# A nanobody against the aromatic face of a cold-shock domain

The site posed a mixed chemical problem: exposed aromatic rings on a set of strands, bordered by loops carrying both acidic and basic side chains. A binder had to cover the rings while accommodating opposite charges that sat side by side. The target was a cold-shock domain (CSD)-containing protein from Campylobacterales, possibly one domain of a longer chain.

Target sequence: MSELKQGIVKFFNDSKGFGFIIPSEGGEELFVYRRNINKNEIGLRTLSNNQEVEFEIEENDRGLVAVNVTPK

Starting nanobody sequence: QVQLVESGGGLVQPGGSLRLSCAASGITFRHKPMGWYRQAPGKQRELVARSRNARSLTYADSVKGRFTISRDNDKSTVYLQMNSLKPEDTAVYYCNIEYYSYEGYGEAESWGQGTQVTVSS

All structures and outcomes here were computed, and none came from measurement. Numbering ran sequentially along each chain and followed no antibody scheme. Each trial made one or more swaps in the incumbent, the best nanobody so far, whose three binding loops are called CDR1, CDR2 and CDR3.

## CDR3, CDR2 and the target's charged loop

Trial 1 made the swap A108V in CDR3, where alanine had formed a backbone hydrogen bond to target R62. The predicted effect was unfavorable for binding, and the starting design remained the incumbent. Valine kept that bond, but binder R52 lost its packing against target N60, and binder E98 lost its salt bridge to target R62. The branched side chain may have nudged the surrounding interface out of position.

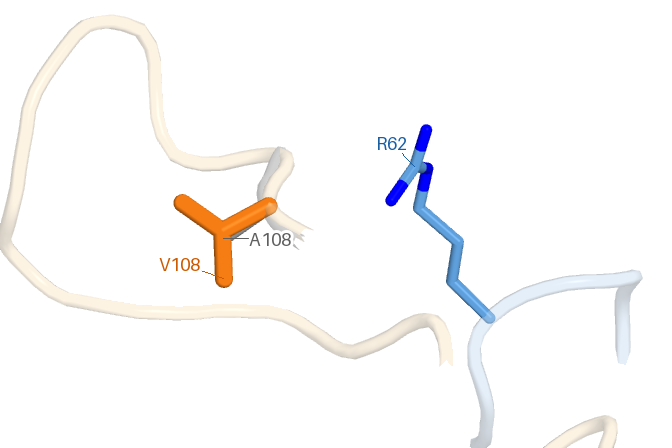
The A108V swap beside target R62, with the old side chain in gray, the new one in orange and the target in blue. Only one of the repeated predictions is pictured each time, with dashes for its possible hydrogen bonds; the text goes by what most predictions agree on, which may be fewer bonds.

Trial 2 combined R52N in CDR2 with Y100R, E103D and Y105A in CDR3. Binder R52 had paired with target D61, while binder Y100 had nestled among target F20, F31, Y33, R62, G63 and V65. Binder E103 had grazed target F18, and binder Y105 had rested on target K16. Predicted engagement of the target waned sharply, and the swaps were dropped. No reliable pose emerged. Putting a charge into the aromatic cluster was a plausible cause, though no swap could be blamed individually.

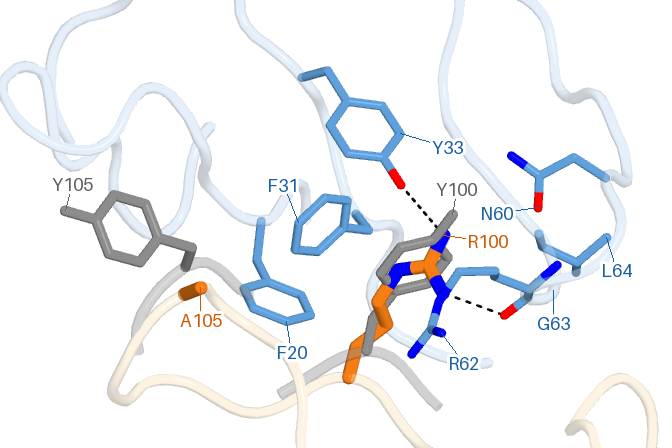
Y100R and Y105A, with target F20, F31, Y33 and R62 among the residues drawn.

Trial 3 tested R52L alone. Besides its salt bridge to target D61, the arginine had lain against target E59 and N60. In simulations of the complex, the variant was predicted to bind less favorably than the incumbent and was set aside. Its placement on the target was uncertain. Leucine offers neither charge nor side-chain hydrogen bonds, which probably made it a poor partner for this acidic stretch.

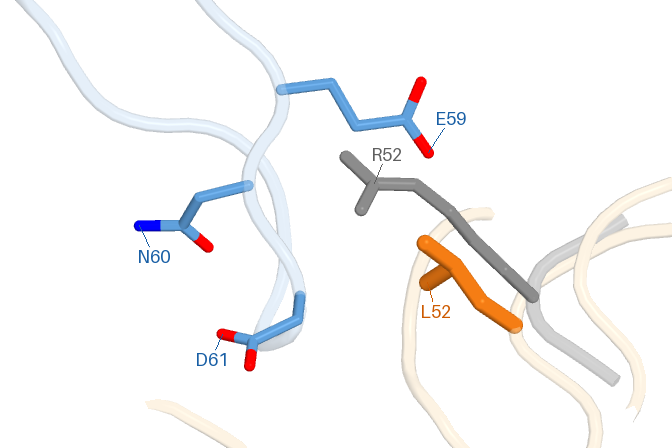
R52L beside target E59, N60 and D61.

## CDR3 over the aromatic face, with CDR1 alongside

Trial 4 introduced S101Y in CDR3, where serine had only brushed target F18 and F20. The variant's predicted affinity sank far below the incumbent's, so serine stayed. The complex could not be modelled with confidence. Although aromatic rings often pack well together, this position between binder Y100 and Y102 may have lacked room for another.

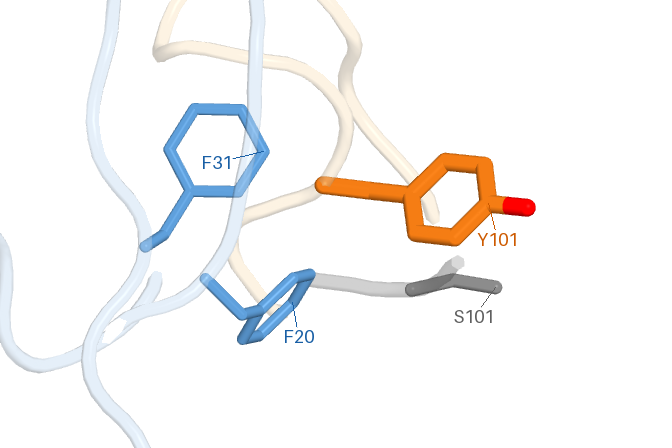
S101Y laid onto the earlier design's pose, near target F20 and F31.

Trial 5 made the swap Y105W, replacing the CDR3 tyrosine that lay against target K16. The computed effect on binding was unfavorable, and the incumbent stood. No dependable contacts could be assigned to the tryptophan. Either ring can in principle pack along a lysine side chain, so the larger size or different shape of the indole was the likelier problem.

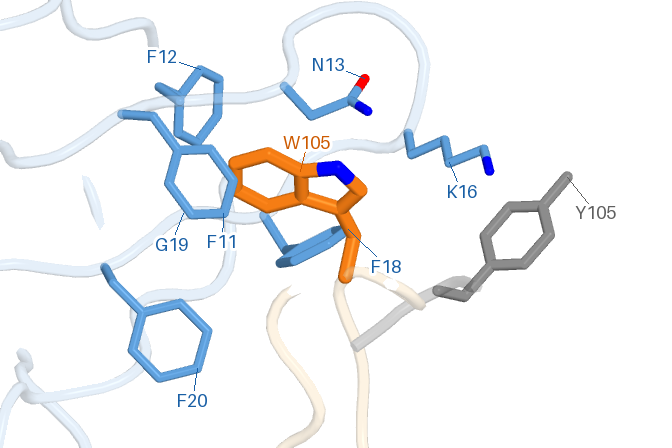
Y105W overlaid on the earlier design's pose, with target residues including F11, K16, F18 and F20.

Trial 6 joined T28K and H31Y in CDR1 to Y100F and S101D in CDR3. Binder T28 and H31 had touched target E28 and L64, respectively. Binder Y100 had hydrogen-bonded to target Y33 and N60 from within the aromatic cluster, and binder S101 had skimmed target F18 and F20. Modelled engagement fell steeply, and none of the swaps was kept. The variant had no well-defined pose. An aspartate beside phenylalanines could have been costly to strip of water, but its effect was not separable from the others.

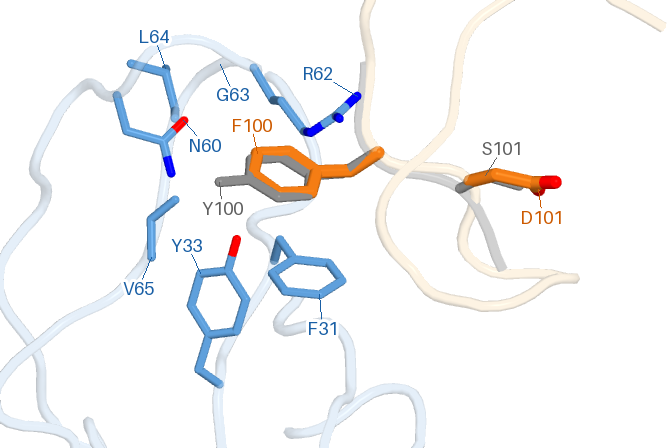
Y100F and S101D, shown with target F31, Y33, N60 and their neighbors.

Trial 7 brought together T28R in CDR1 and Y99D, S101L and E103Y in CDR3. The threonine had leaned on target E28, while the other three had made glancing contacts: the tyrosine with target R62, the serine with target F18 and F20, and the glutamate with target F18. In simulations, this variant was predicted to bind far less favorably than the incumbent and was discarded. Its binding geometry remained unresolved. Every replacement of binder S101 had enlarged it and accompanied a large decline, suggesting a need for a small residue, although only S101Y had been tested alone.

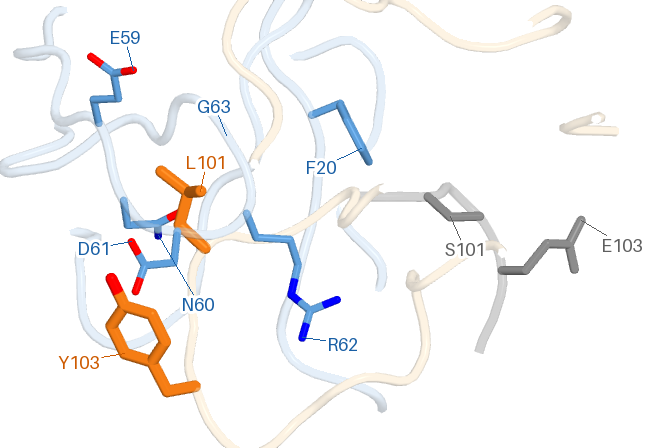
E103Y and S101L placed on the earlier design's pose, with target F20 and the stretch from E59 to G63.

## Around the target's acidic residues

Trial 8 reversed a CDR3 charge with E98K. The glutamate had packed against target R62 and formed a salt bridge with it. The variant's predicted affinity rose above the incumbent's, and E98K was carried forward. Lysine still lay against target R62, now without a salt bridge and close to a like charge. The contacts alone did not explain the gain. One possibility was that removing a negative charge near target D61 outweighed the lost pairing.

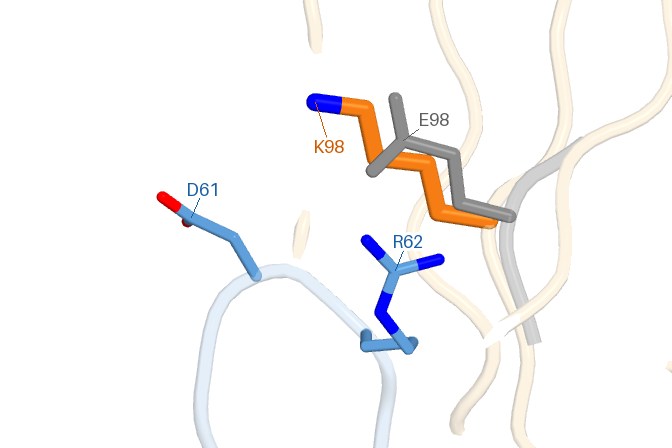
E98K beside target D61 and R62.

Trial 9 applied K32R to the new incumbent, at a CDR1 lysine that had formed a salt bridge with target E28. The predicted effect was about neutral for binding, so lysine was retained. Arginine made the same bridge, suggesting that either positive side chain could serve here.

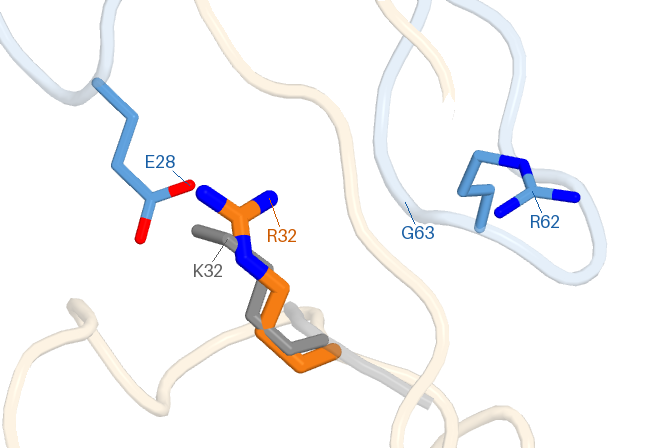
K32R with target E28, R62 and G63.

Trial 10 made the swap N53S in CDR2, where asparagine had hydrogen-bonded to target E59. Computed engagement of the target persisted essentially unchanged, and the swap was not adopted. The shorter serine scarcely reached target E59. The lost bond had probably been worth little, as is common when water can satisfy the same polar groups.

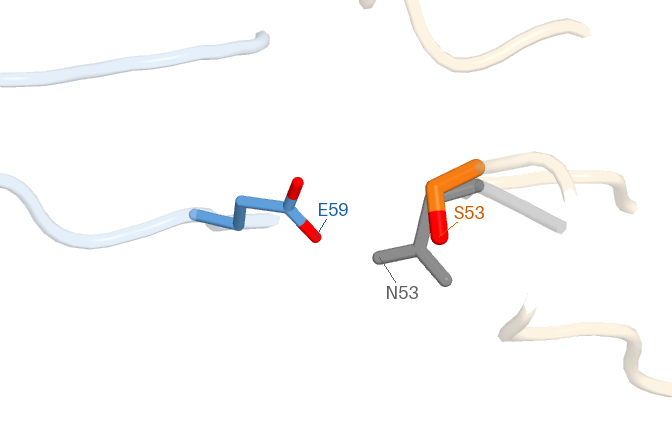
N53S next to target E59.

Trial 11 tested P33A in CDR1, where proline had sat against target D61, R62 and G63. In the simulated complex, the variant was predicted to bind more favorably than the incumbent and replaced it. Alanine packed against target D61 and formed a backbone-to-backbone hydrogen bond with it. Binder H31 gained a similar bond with target G63, plus packing and a hydrogen bond with target E59. Meanwhile, binder N53 and G104 lost their hydrogen bonds to target E59 and K16, respectively. Proline restricts the backbone and lacks an amide hydrogen, so its removal probably let the two main chains pair.

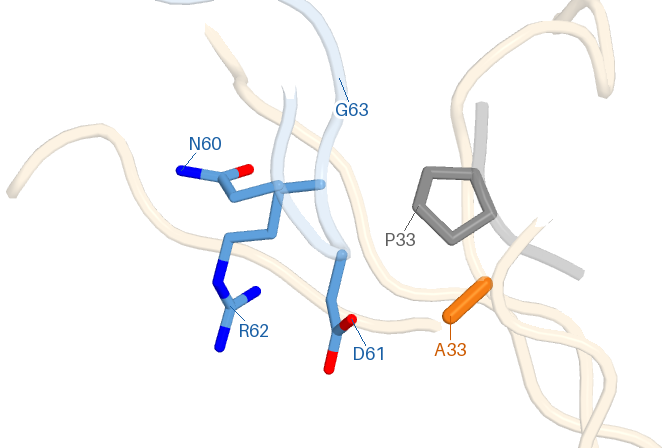
P33A alongside target N60, D61, R62 and G63.

## CDR1 and CDR3 across the site

Trial 12 added H31R and K32A in CDR1 and G106Y and E107N in CDR3 to the incumbent carrying E98K and P33A. Binder H31 had engaged target E59, G63 and L64, while binder K32 by then only grazed target E28 and D61 through G63. Binder G106 had brushed target F18 and F31, and binder E107 had hydrogen-bonded to target Y33 and touched target R62. Predicted engagement weakened greatly, and the incumbent held. No trustworthy pose was found. Disrupted hydrogen bonds or crowding at the former glycine could each have contributed.

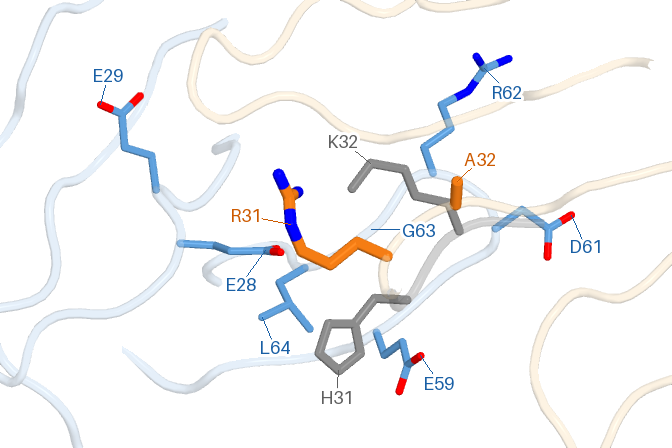
H31R and K32A superposed on the earlier design's pose, with target residues including E28, E59, G63 and L64.

Trial 13 combined M34V in CDR1, A54S in CDR2, and K98L and Y100F in CDR3. The methionine and alanine had made no persistent target contact. Binder K98 had pressed against the like-charged target R62, and binder Y100 had occupied the aromatic cluster, hydrogen-bonding to target Y33 and N60. The variant's computed affinity climbed above the incumbent's, and all four swaps were kept.

Leucine packed against both target D61 and R62, plausibly suiting that pair because it repelled neither. Phenylalanine preserved the tyrosine's packing without its hydrogen bonds, so the hydroxyl appeared dispensable in this setting. No single swap could take the credit, but the decline in trial 6, which also included Y100F, had evidently been no reason to rule that swap out.

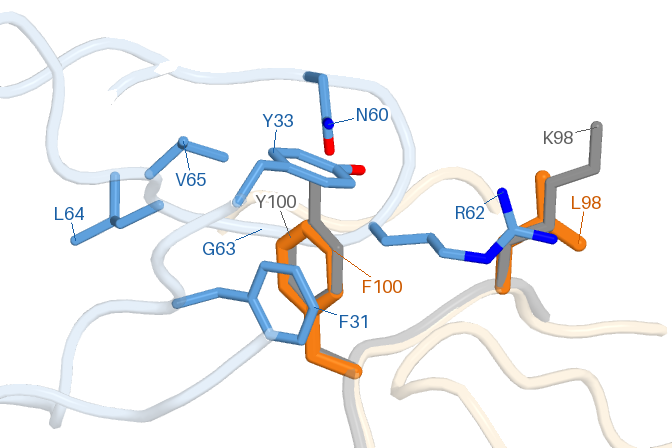
Y100F and K98L, with target F31, Y33, R62 and V65 among the residues shown.

## CDR3 near target K16 and F18

Trial 14 introduced G104I, at a CDR3 glycine in faint contact with target K16 and F18. The modelled effect was strongly unfavorable for binding, and glycine stayed. Isoleucine hardly met target K16. Binder Y105 shifted its packing from target K16 to F11, and binder K32 regained its salt bridge with target E28. These exchanges did not readily explain so large a decline, but the loop may have needed a backbone shape that a branched residue could not easily adopt.

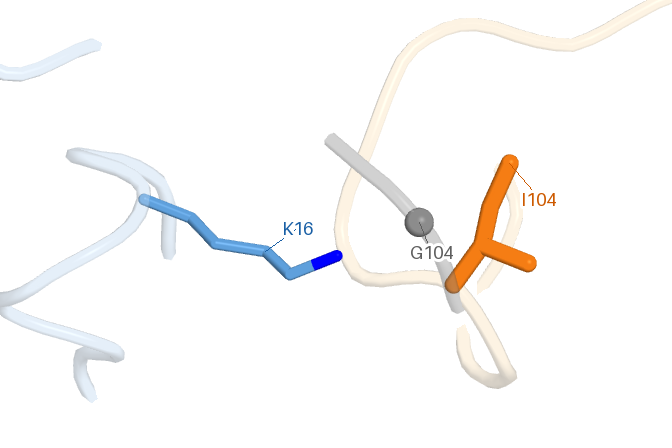
G104I near target K16.

Trial 15 made the swap G106M, where glycine had lightly contacted target F18 and F31. Predicted engagement of the target dropped markedly, and the swap was rejected. The variant could not be placed reliably. Methionine usually suits aromatic surroundings, so lack of space or lost backbone freedom seemed likelier than a chemical mismatch. Either would also fit the decline in trial 12, which included G106Y.

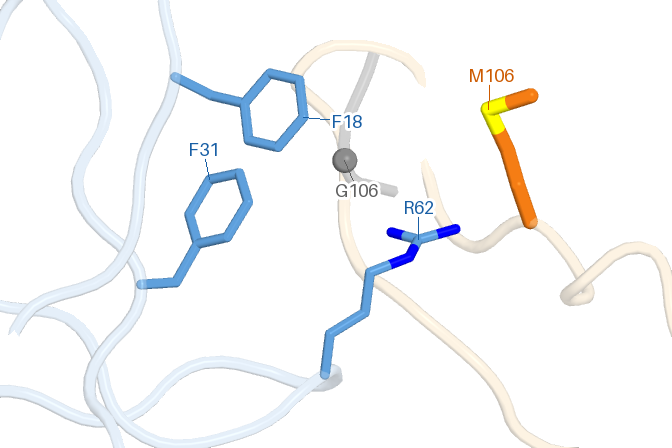
G106M laid onto the earlier design's pose, beside target F18, F31 and R62.

Trial 16 tested Y105F, removing the hydroxyl from the ring that rested on target K16. In simulations, the variant was predicted to bind about as favorably as the incumbent, which was retained. Phenylalanine kept the contact with target K16. Together with the tryptophan result, this suggested that a ring of this size mattered more than its hydroxyl.

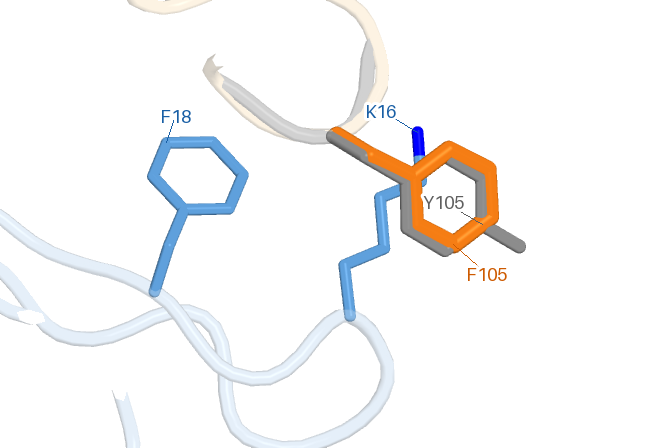
Y105F with target K16 and F18.

## The whole interface

The best design came from trial 13 and differed from the start by P33A, M34V, A54S, E98L and Y100F. It was predicted to bind far better than the starting nanobody, and its interface was modelled with confidence.

Final nanobody sequence: QVQLVESGGGLVQPGGSLRLSCAASGITFRHKAVGWYRQAPGKQRELVARSRNSRSLTYADSVKGRFTISRDNDKSTVYLQMNSLKPEDTAVYYCNILYFSYEGYGEAESWGQGTQVTVSS

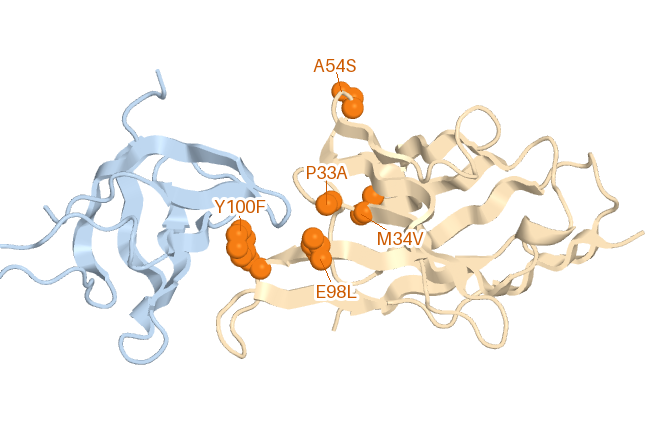
The whole final complex, with the target in pale blue, the binder in pale orange and side chains that differ from the start as orange spheres.

The predictions favored a binder that covered the target's aromatic face with CDR3 rings. Binder F100 sat among target F20, F31, Y33 and V65. Binder Y102, never varied, covered target F11 and F20 and hydrogen-bonded to target K10 and E29. At binder position 105, tyrosine or phenylalanine served against target K16, while binder E107 supplied a hydrogen bond to target Y33.

Along the target's charged loop, they favored backbone pairing through binder H31 and A33, supported by backbone hydrogen bonds from binder Y99 and A108 to target R62. Arginine at binder position 52 suited target D61. Binder position 98 fared better without an acid, and the best design held leucine there, though that swap was never isolated.

The predictions argued against proline at binder position 33, leucine at 52, tryptophan at 105 and valine at 108. Among single swaps, they most strongly disfavored added bulk at binder S101, G104 and G106, small residues that touched the target only lightly but probably allowed the neighboring rings to settle against it.